# Shaping a nanobody against an FeS cluster biogenesis protein

The target is an FeS cluster biogenesis domain-containing protein from Amylolactobacillus, or possibly one domain of it.

Target sequence: MYLQLDQKTEDRIVEHFQKGDRLILTFEDGVGPYSQHAMIHMMVQFTVGIISADMPLDLYDKQMDSPLGPIYYKSESEDYLEEKMSLKFKEATSSYVLSSDSGMIDESVNFINFKDKK

Starting nanobody: QVQLVESGGGLVQAGGSLRLSCAASGFTKRIKFMGWYRQAPGKEREFVAAIGKIGGRTYYADSVKGRFTISRDNAKNTVYLQMNSLKPEDTAVYYCAVNTVLRRIDQNGYDYWGQGTQVTVSS

Structure prediction before any mutation:
Amino acid sequence: MYLQLDQKTEDRIVEHFQKGDRLILTFEDGVGPYSQHAMIHMMVQFTVGIISADMPLDLYDKQMDSPLGPIYYKSESEDYLEEKMSLKFKEATSSYVLSSDSGMIDESVNFINFKDKK
Amino acid sequence: QVQLVESGGGLVQAGGSLRLSCAASGFTKRIKFMGWYRQAPGKEREFVAAIGKIGGRTYYADSVKGRFTISRDNAKNTVYLQMNSLKPEDTAVYYCAVNTVLRRIDQNGYDYWGQGTQVTVSS
């Protein structure tokens, strides 16, 4: 499983990414420490996130490859994911779009630096 | 061809219960969310409840929390809305909605809509 990133997305991740940090792609289903944000806004979607080395990762039991290294995700969220995907920043809405060869998966992916959300 | 067919609407006394069903057929893309909206006369269509494929996670408008329960049968592509402790304010046409792209579930982000089923709650 591979997630291609556009330059804008890579730049934003790199801006916040420190040595030892991990990348996650979390489906915000209310299960686990990085899946609570969408309930506040009635948004049920993926979030690409940054966590530090000391933050829990045990529920994020699978990984995919990307230009920036491994991205961890919860195995049960695989039902929404596909083998080859891209994440692109959409300037018109200041949001991210997750797509595959079969079409759009998620039109409004969030970016969250969880290191700032203690 | 894509179809959404609602059933189970009707007339009920306040405090009563109804169960709505919506069967989805003819979809070639993966259904991600199924949900219910309602529209009372003279009002905007409003979100009621939604359920996702993964883990059966459910979402409710504040006005129906604790009274309504959404459920889903993935084998039949059918969504249900159990409505308990009904109030006259619940009187509306109830619409089934389905998406194949993840979006905000409390807005007009659904690609496919049923024709609606009338629910009338008398005082």

The target's site combines nonpolar and acidic residues: Phe27 and Phe46 on strands, Asp79 and Tyr80 in a helix, and Met42, Met43, Val44 and Glu107 in loops. Numbering runs sequentially along each chain, and every mutation is in the nanobody. The structures and binding outcomes here are all computed; none is measured.

## Arg104→Ile

What happens when Arg104→Ile removes a charge from CDR3? Predicted binding is essentially unchanged, and the starting design remains the parent, the design each step builds on. Both side chains lie against the target's Met43, suggesting that this contact needs no charge.

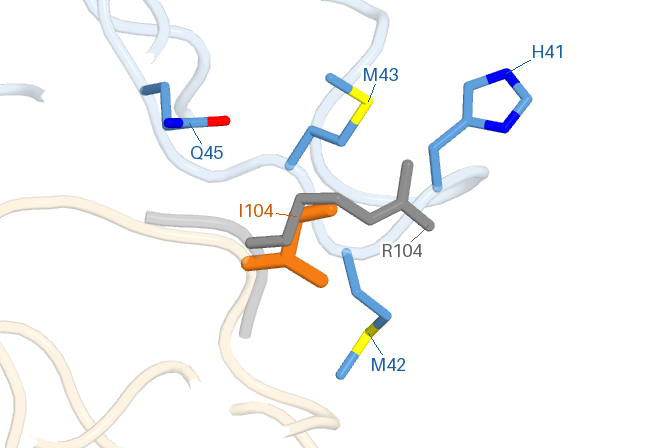
Arg104→Ile beside target Met42 and Met43, with the old side chain gray, the new one orange and target residues blue. In every panel, a dashed line is a polar contact in that particular model; only those that persist from model to model count as bonds in the text.

## Arg57→Lys, Leu102→Met and Arg104→Thr

How does CDR2's Arg57→Lys combine with CDR3's Leu102→Met and Arg104→Thr? Predicted binding is greatly reduced, so the parent stays. In the parent, Arg57 touches target Asp29 and Met39, Leu102 nestles among target Phe27, Phe46 and Tyr80, and Arg104 meets target Met43. The variant cannot be placed reliably, and no single mutation can be blamed.

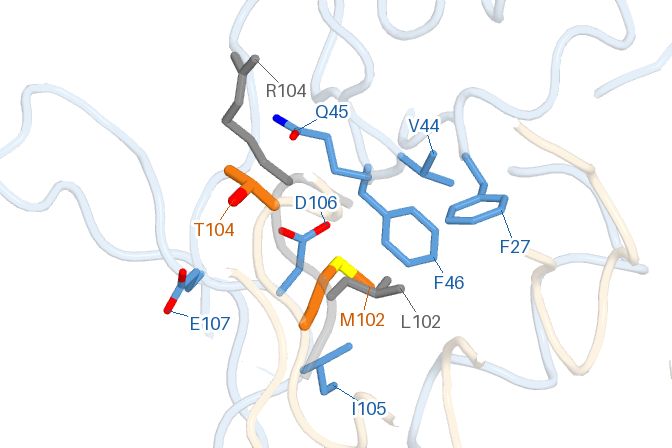
Leu102→Met and Arg104→Thr overlaid on the parent's pose, near target Phe27, Val44 and Phe46.

## Gly52→Val

What does adding a side chain through Gly52→Val do in CDR2? It is expected to enhance affinity greatly, and the variant becomes the parent. Glycine only grazes target Tyr80, whereas valine rests against target Phe27 and Val44, probably filling a nonpolar gap. CDR3 gains contacts too, including a backbone hydrogen bond from Arg103 to target Val44.

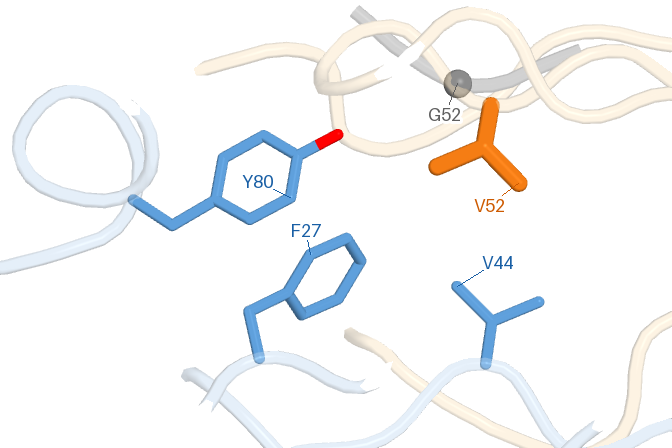
Gly52→Val with target Phe27, Val44 and Tyr80.

## Lys32→Ser

Does shortening a CDR1 side chain with Lys32→Ser matter? Predicted binding is reduced, and lysine stays. Serine keeps the backbone hydrogen bond to target Tyr80 but loses the packing against it, which lysine's long carbon chain presumably supplies. Nearby, the nanobody's Lys53 loses its hydrogen bond to that tyrosine, and its Arg30 switches salt bridges from target Asp79 to Glu82.

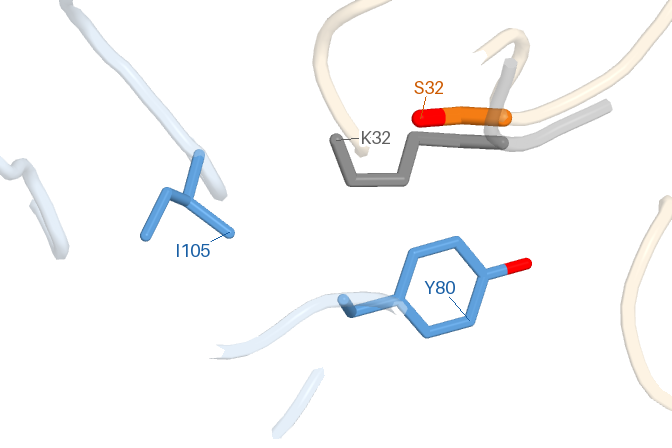
Lys32→Ser beside target Tyr80 and Ile105.

## Ile105→Val and Gln107→Gly

What follows from trimming CDR3 with Ile105→Val and Gln107→Gly? Predicted binding is improved, and both mutations carry forward. Valine retains the packing and backbone hydrogen bond with target Met42 but no longer reaches Val44, while glycine gives up a faint touch on target Glu107. These lost contacts do not explain the gain.

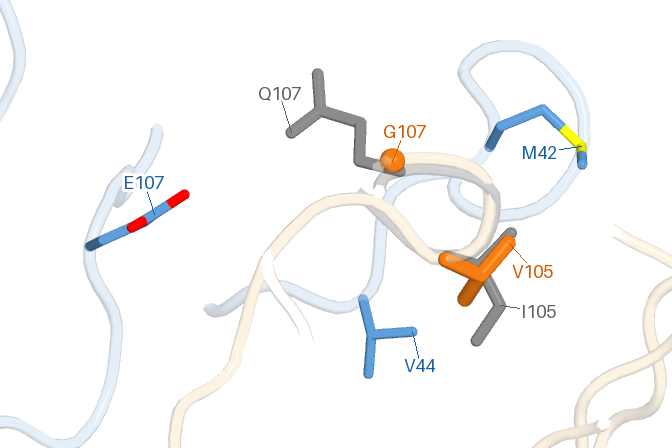
Ile105→Val and Gln107→Gly with target Met42, Val44 and Glu107.

## Arg103→Phe and Asp106→Leu

How does CDR3 respond when Arg103→Phe and Asp106→Leu make two charged positions nonpolar? The pair is expected to reduce affinity sharply and is dropped. Phenylalanine cannot reproduce arginine's salt bridge to target Glu107, and leucine replaces an aspartate that touches target Met42. Either could matter, since no dependable arrangement of the complex emerges.

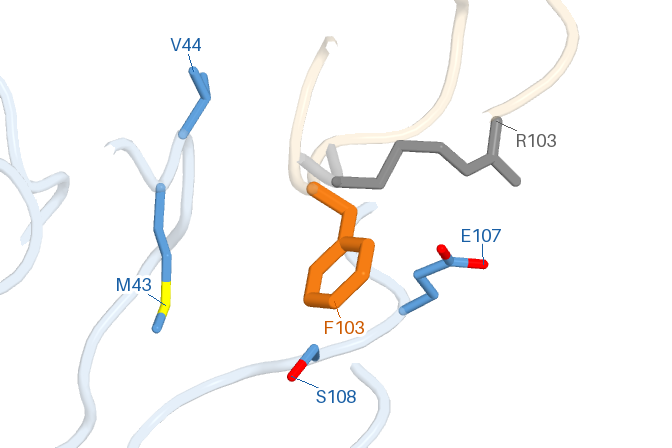
Arg103→Phe near target Met43, Val44 and Glu107.

## Arg103→Tyr

What about Arg103→Tyr on its own? Predicted binding is greatly reduced, so arginine stays. Tyrosine preserves the backbone hydrogen bond with target Val44 and lies against target Met43, Glu107 and Ser108. The salt bridge to Glu107 disappears, however, and the added packing apparently cannot replace it.

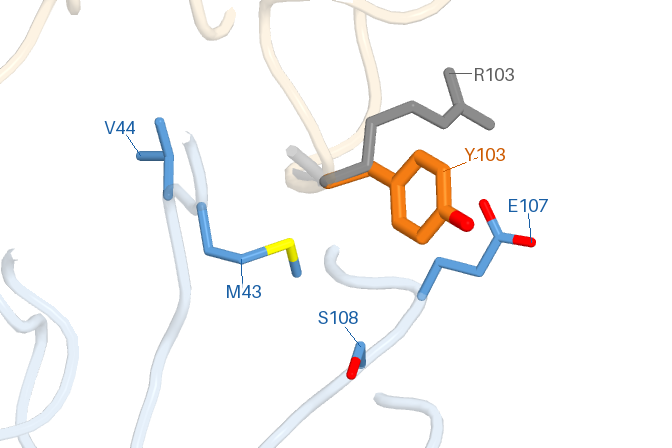
Arg103→Tyr among target Met43, Val44, Glu107 and Ser108.

## Asn99→Ser, Thr100→Val and Asp111→Asn

Do Asn99→Ser, Thr100→Val and Asp111→Asn, toward the ends of CDR3, make a difference? Together they are expected to enhance affinity, and all three join the parent. Positions 99 and 111 have no lasting target contact before or after, and position 100 now merely brushes target Met104. An effect on loop shape is possible, but the contacts offer no explanation.

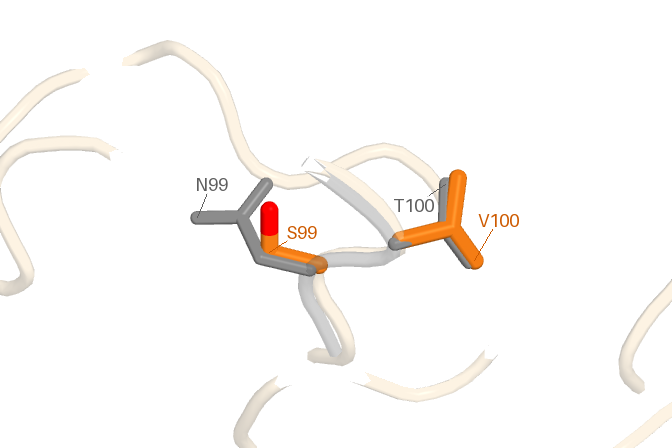
Thr100→Val and Asn99→Ser, with no target residue close enough to draw.

## Ile54→Trp

How does a large ring fare in CDR2 with Ile54→Trp? This step reduces predicted binding and is set aside. Tryptophan still meets target Asp79 and Tyr80 but loses isoleucine's contacts with Phe27 and Ser77, and the nanobody's Lys53 lets go of target Tyr80. The ring may be too bulky to sit where isoleucine does.

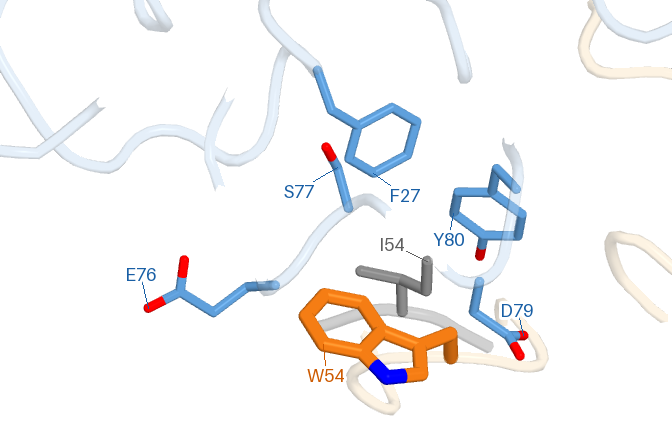
Ile54→Trp with target Phe27, Ser77, Asp79 and Tyr80.

## Val52→Thr

What if Val52→Thr exchanges a methyl group for a hydroxyl? Predicted binding is about the same, and the parent keeps valine. Threonine holds the contact with target Val44, though not Phe27. A small branched shape seems more important here than being fully nonpolar.

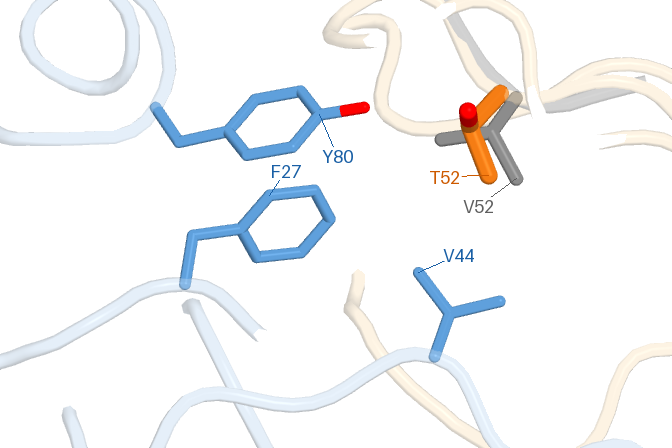
Val52→Thr beside target Phe27, Val44 and Tyr80.

## Lys53→Leu and Leu102→Ser

Where do Lys53→Leu in CDR2 and Leu102→Ser in CDR3 lead? Predicted binding falls steeply, and neither is kept. The first removes the charge that pairs with target Asp79, and the second leaves a small polar group where leucine meets the target's aromatic cluster. Both are plausible causes, but the variant's placement is too uncertain to say more.

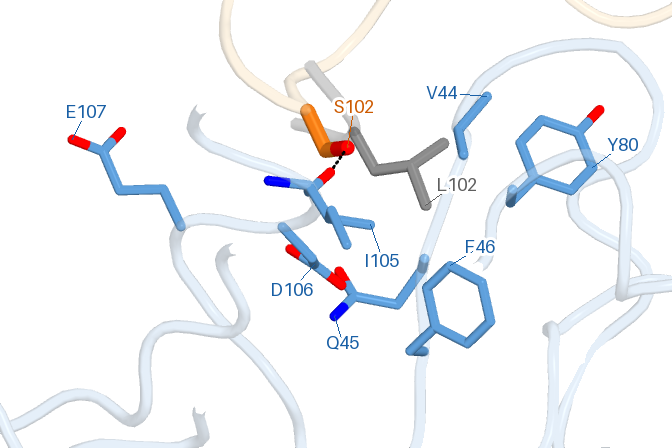
Leu102→Ser near target Val44, Phe46 and Tyr80.

## Leu102→Val, Arg103→Ile and Asp106→Val

What comes of putting three β-branched residues into CDR3 with Leu102→Val, Arg103→Ile and Asp106→Val? Expected affinity is greatly reduced, leaving the parent in place. This step shortens the leucine that reaches target Phe27 and Phe46, removes the charge facing target Glu107 and alters a neighbor of target Met42. With no trustworthy model of the complex, their effects remain entangled.

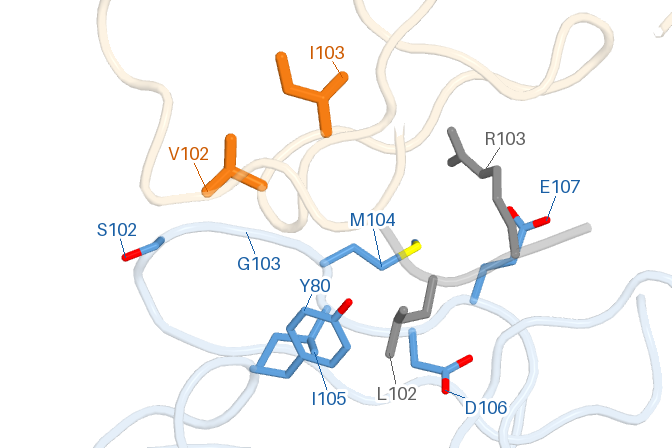
Leu102→Val and Arg103→Ile overlaid on the parent's pose, near target Tyr80, Ile105 and Glu107.

## Leu102→Tyr

How does the single CDR3 mutation Leu102→Tyr compare? It is expected to reduce affinity substantially, so leucine remains. Tyrosine keeps leucine's contacts, including backbone hydrogen bonds with target Ile105 and Glu107, and adds packing against that isoleucine. Yet the nanobody's Lys32 loses its hydrogen bond to target Tyr80. Crowding is one possibility, though the contacts hardly explain so large a drop.

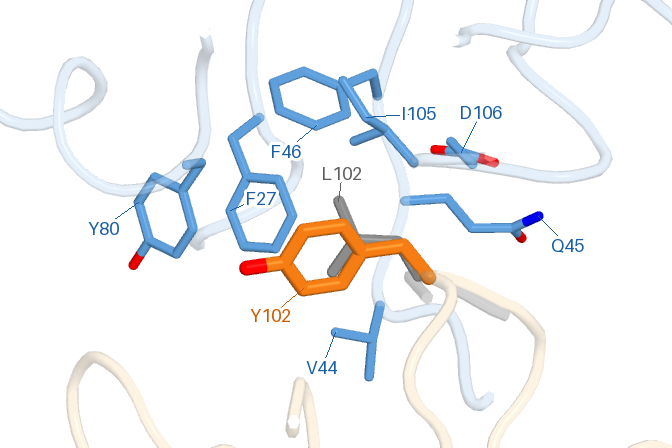
Leu102→Tyr among target Phe27, Val44, Phe46 and Tyr80.

## Ile54→Tyr and Val105→Arg

What is the effect of enlarging residues in two loops with Ile54→Tyr and Val105→Arg? Predicted binding is much reduced, and the parent stands. Its Ile54 fits against target Phe27 and Tyr80, and its Val105 against target Met42. Larger, more polar replacements may suit those surfaces poorly, but no convincing binding position is found to check this.

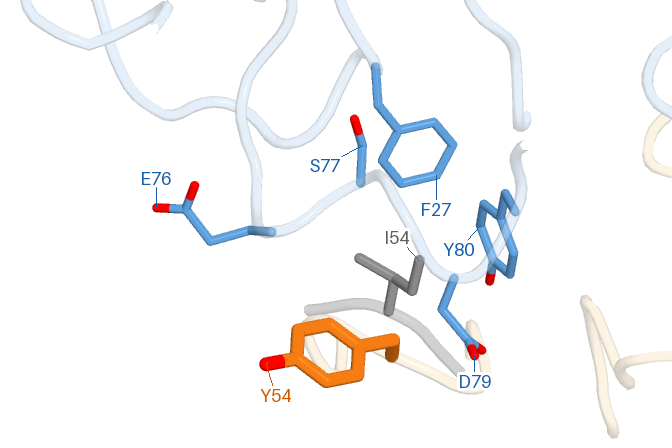
Ile54→Tyr overlaid on the parent's pose, near target Phe27, Ser77 and Tyr80.

## Arg103→Lys

Does the kind of positive group matter, as in Arg103→Lys? Predicted binding is effectively unchanged, and arginine is retained. Lysine makes the same backbone hydrogen bond with target Val44 and the same salt bridge with Glu107. Set beside the tyrosine result, this points to charge as the important feature.

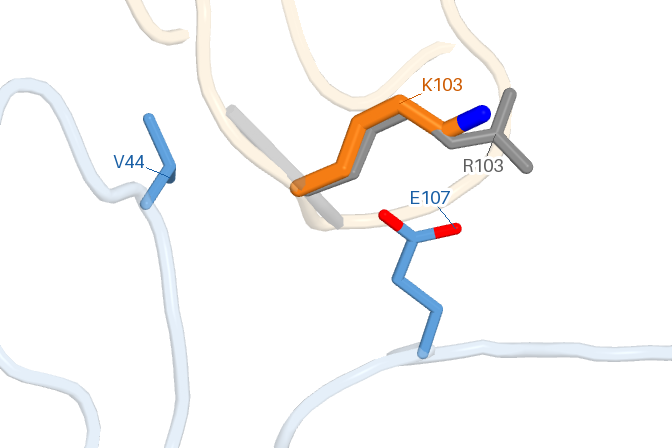
Arg103→Lys with target Val44 and Glu107.

## Thr58→Ser and Tyr59→Glu

How do Thr58→Ser and Tyr59→Glu play out in CDR2? They leave predicted binding roughly level and are not adopted. Neither residue at position 58 engages the target consistently. Glutamate still touches target Met42 but loses tyrosine's contact with Val44 and hydrogen bond to the Met43 backbone. The nanobody's Arg57 now bonds to that backbone, which may compensate.

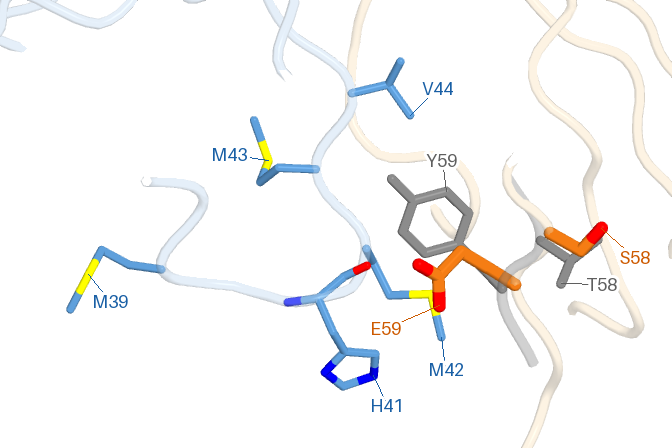
Tyr59→Glu and Thr58→Ser near target Met42, Met43 and Val44.

## The resulting design

The best design carries Gly52→Val, Asn99→Ser, Thr100→Val, Ile105→Val, Gln107→Gly and Asp111→Asn. Its predicted binding is greatly improved over the start, and its interface is modelled with confidence.

Final sequence: QVQLVESGGGLVQAGGSLRLSCAASGFTKRIKFMGWYRQAPGKEREFVAAIVKIGGRTYYADSVKGRFTISRDNAKNTVYLQMNSLKPEDTAVYYCAVSVVLRRVDGNGYNYWGQGTQVTVSS

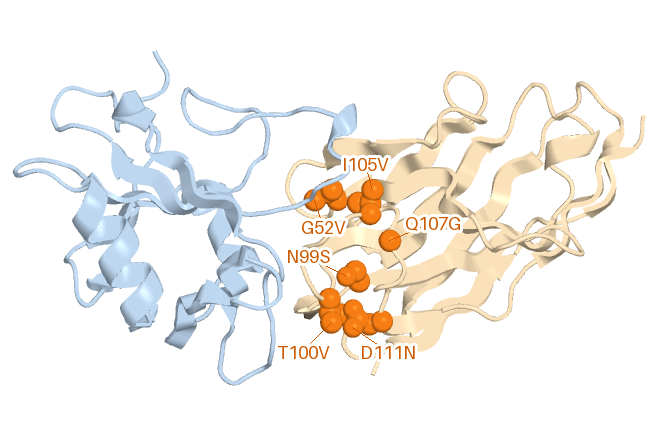
The whole final complex, with the target pale blue, the nanobody pale orange and side chains that differ from the start as orange spheres.

## What this target wants from a binder

The predictions favor moderately sized aliphatic side chains against the target's Phe27, Val44, Phe46 and Tyr80. The nanobody supplies these through Leu102, Ile54 and a small branched residue at 52, where threonine serves about as well as valine.

Around that core, they favor arginine or lysine at nanobody position 103 to pair with target Glu107, and Lys32 alongside target Tyr80. In the modelled complex, the nanobody's Lys53 pairs with target Asp79, while backbone hydrogen bonds tie CDR3 to target Met42, Val44, Ile105 and Glu107. Nanobody positions 58, 59 and 104 appear more forgiving.

The choices to avoid are glycine at 52, serine at 32, bulky rings at 54 or 102, and an uncharged residue at 103.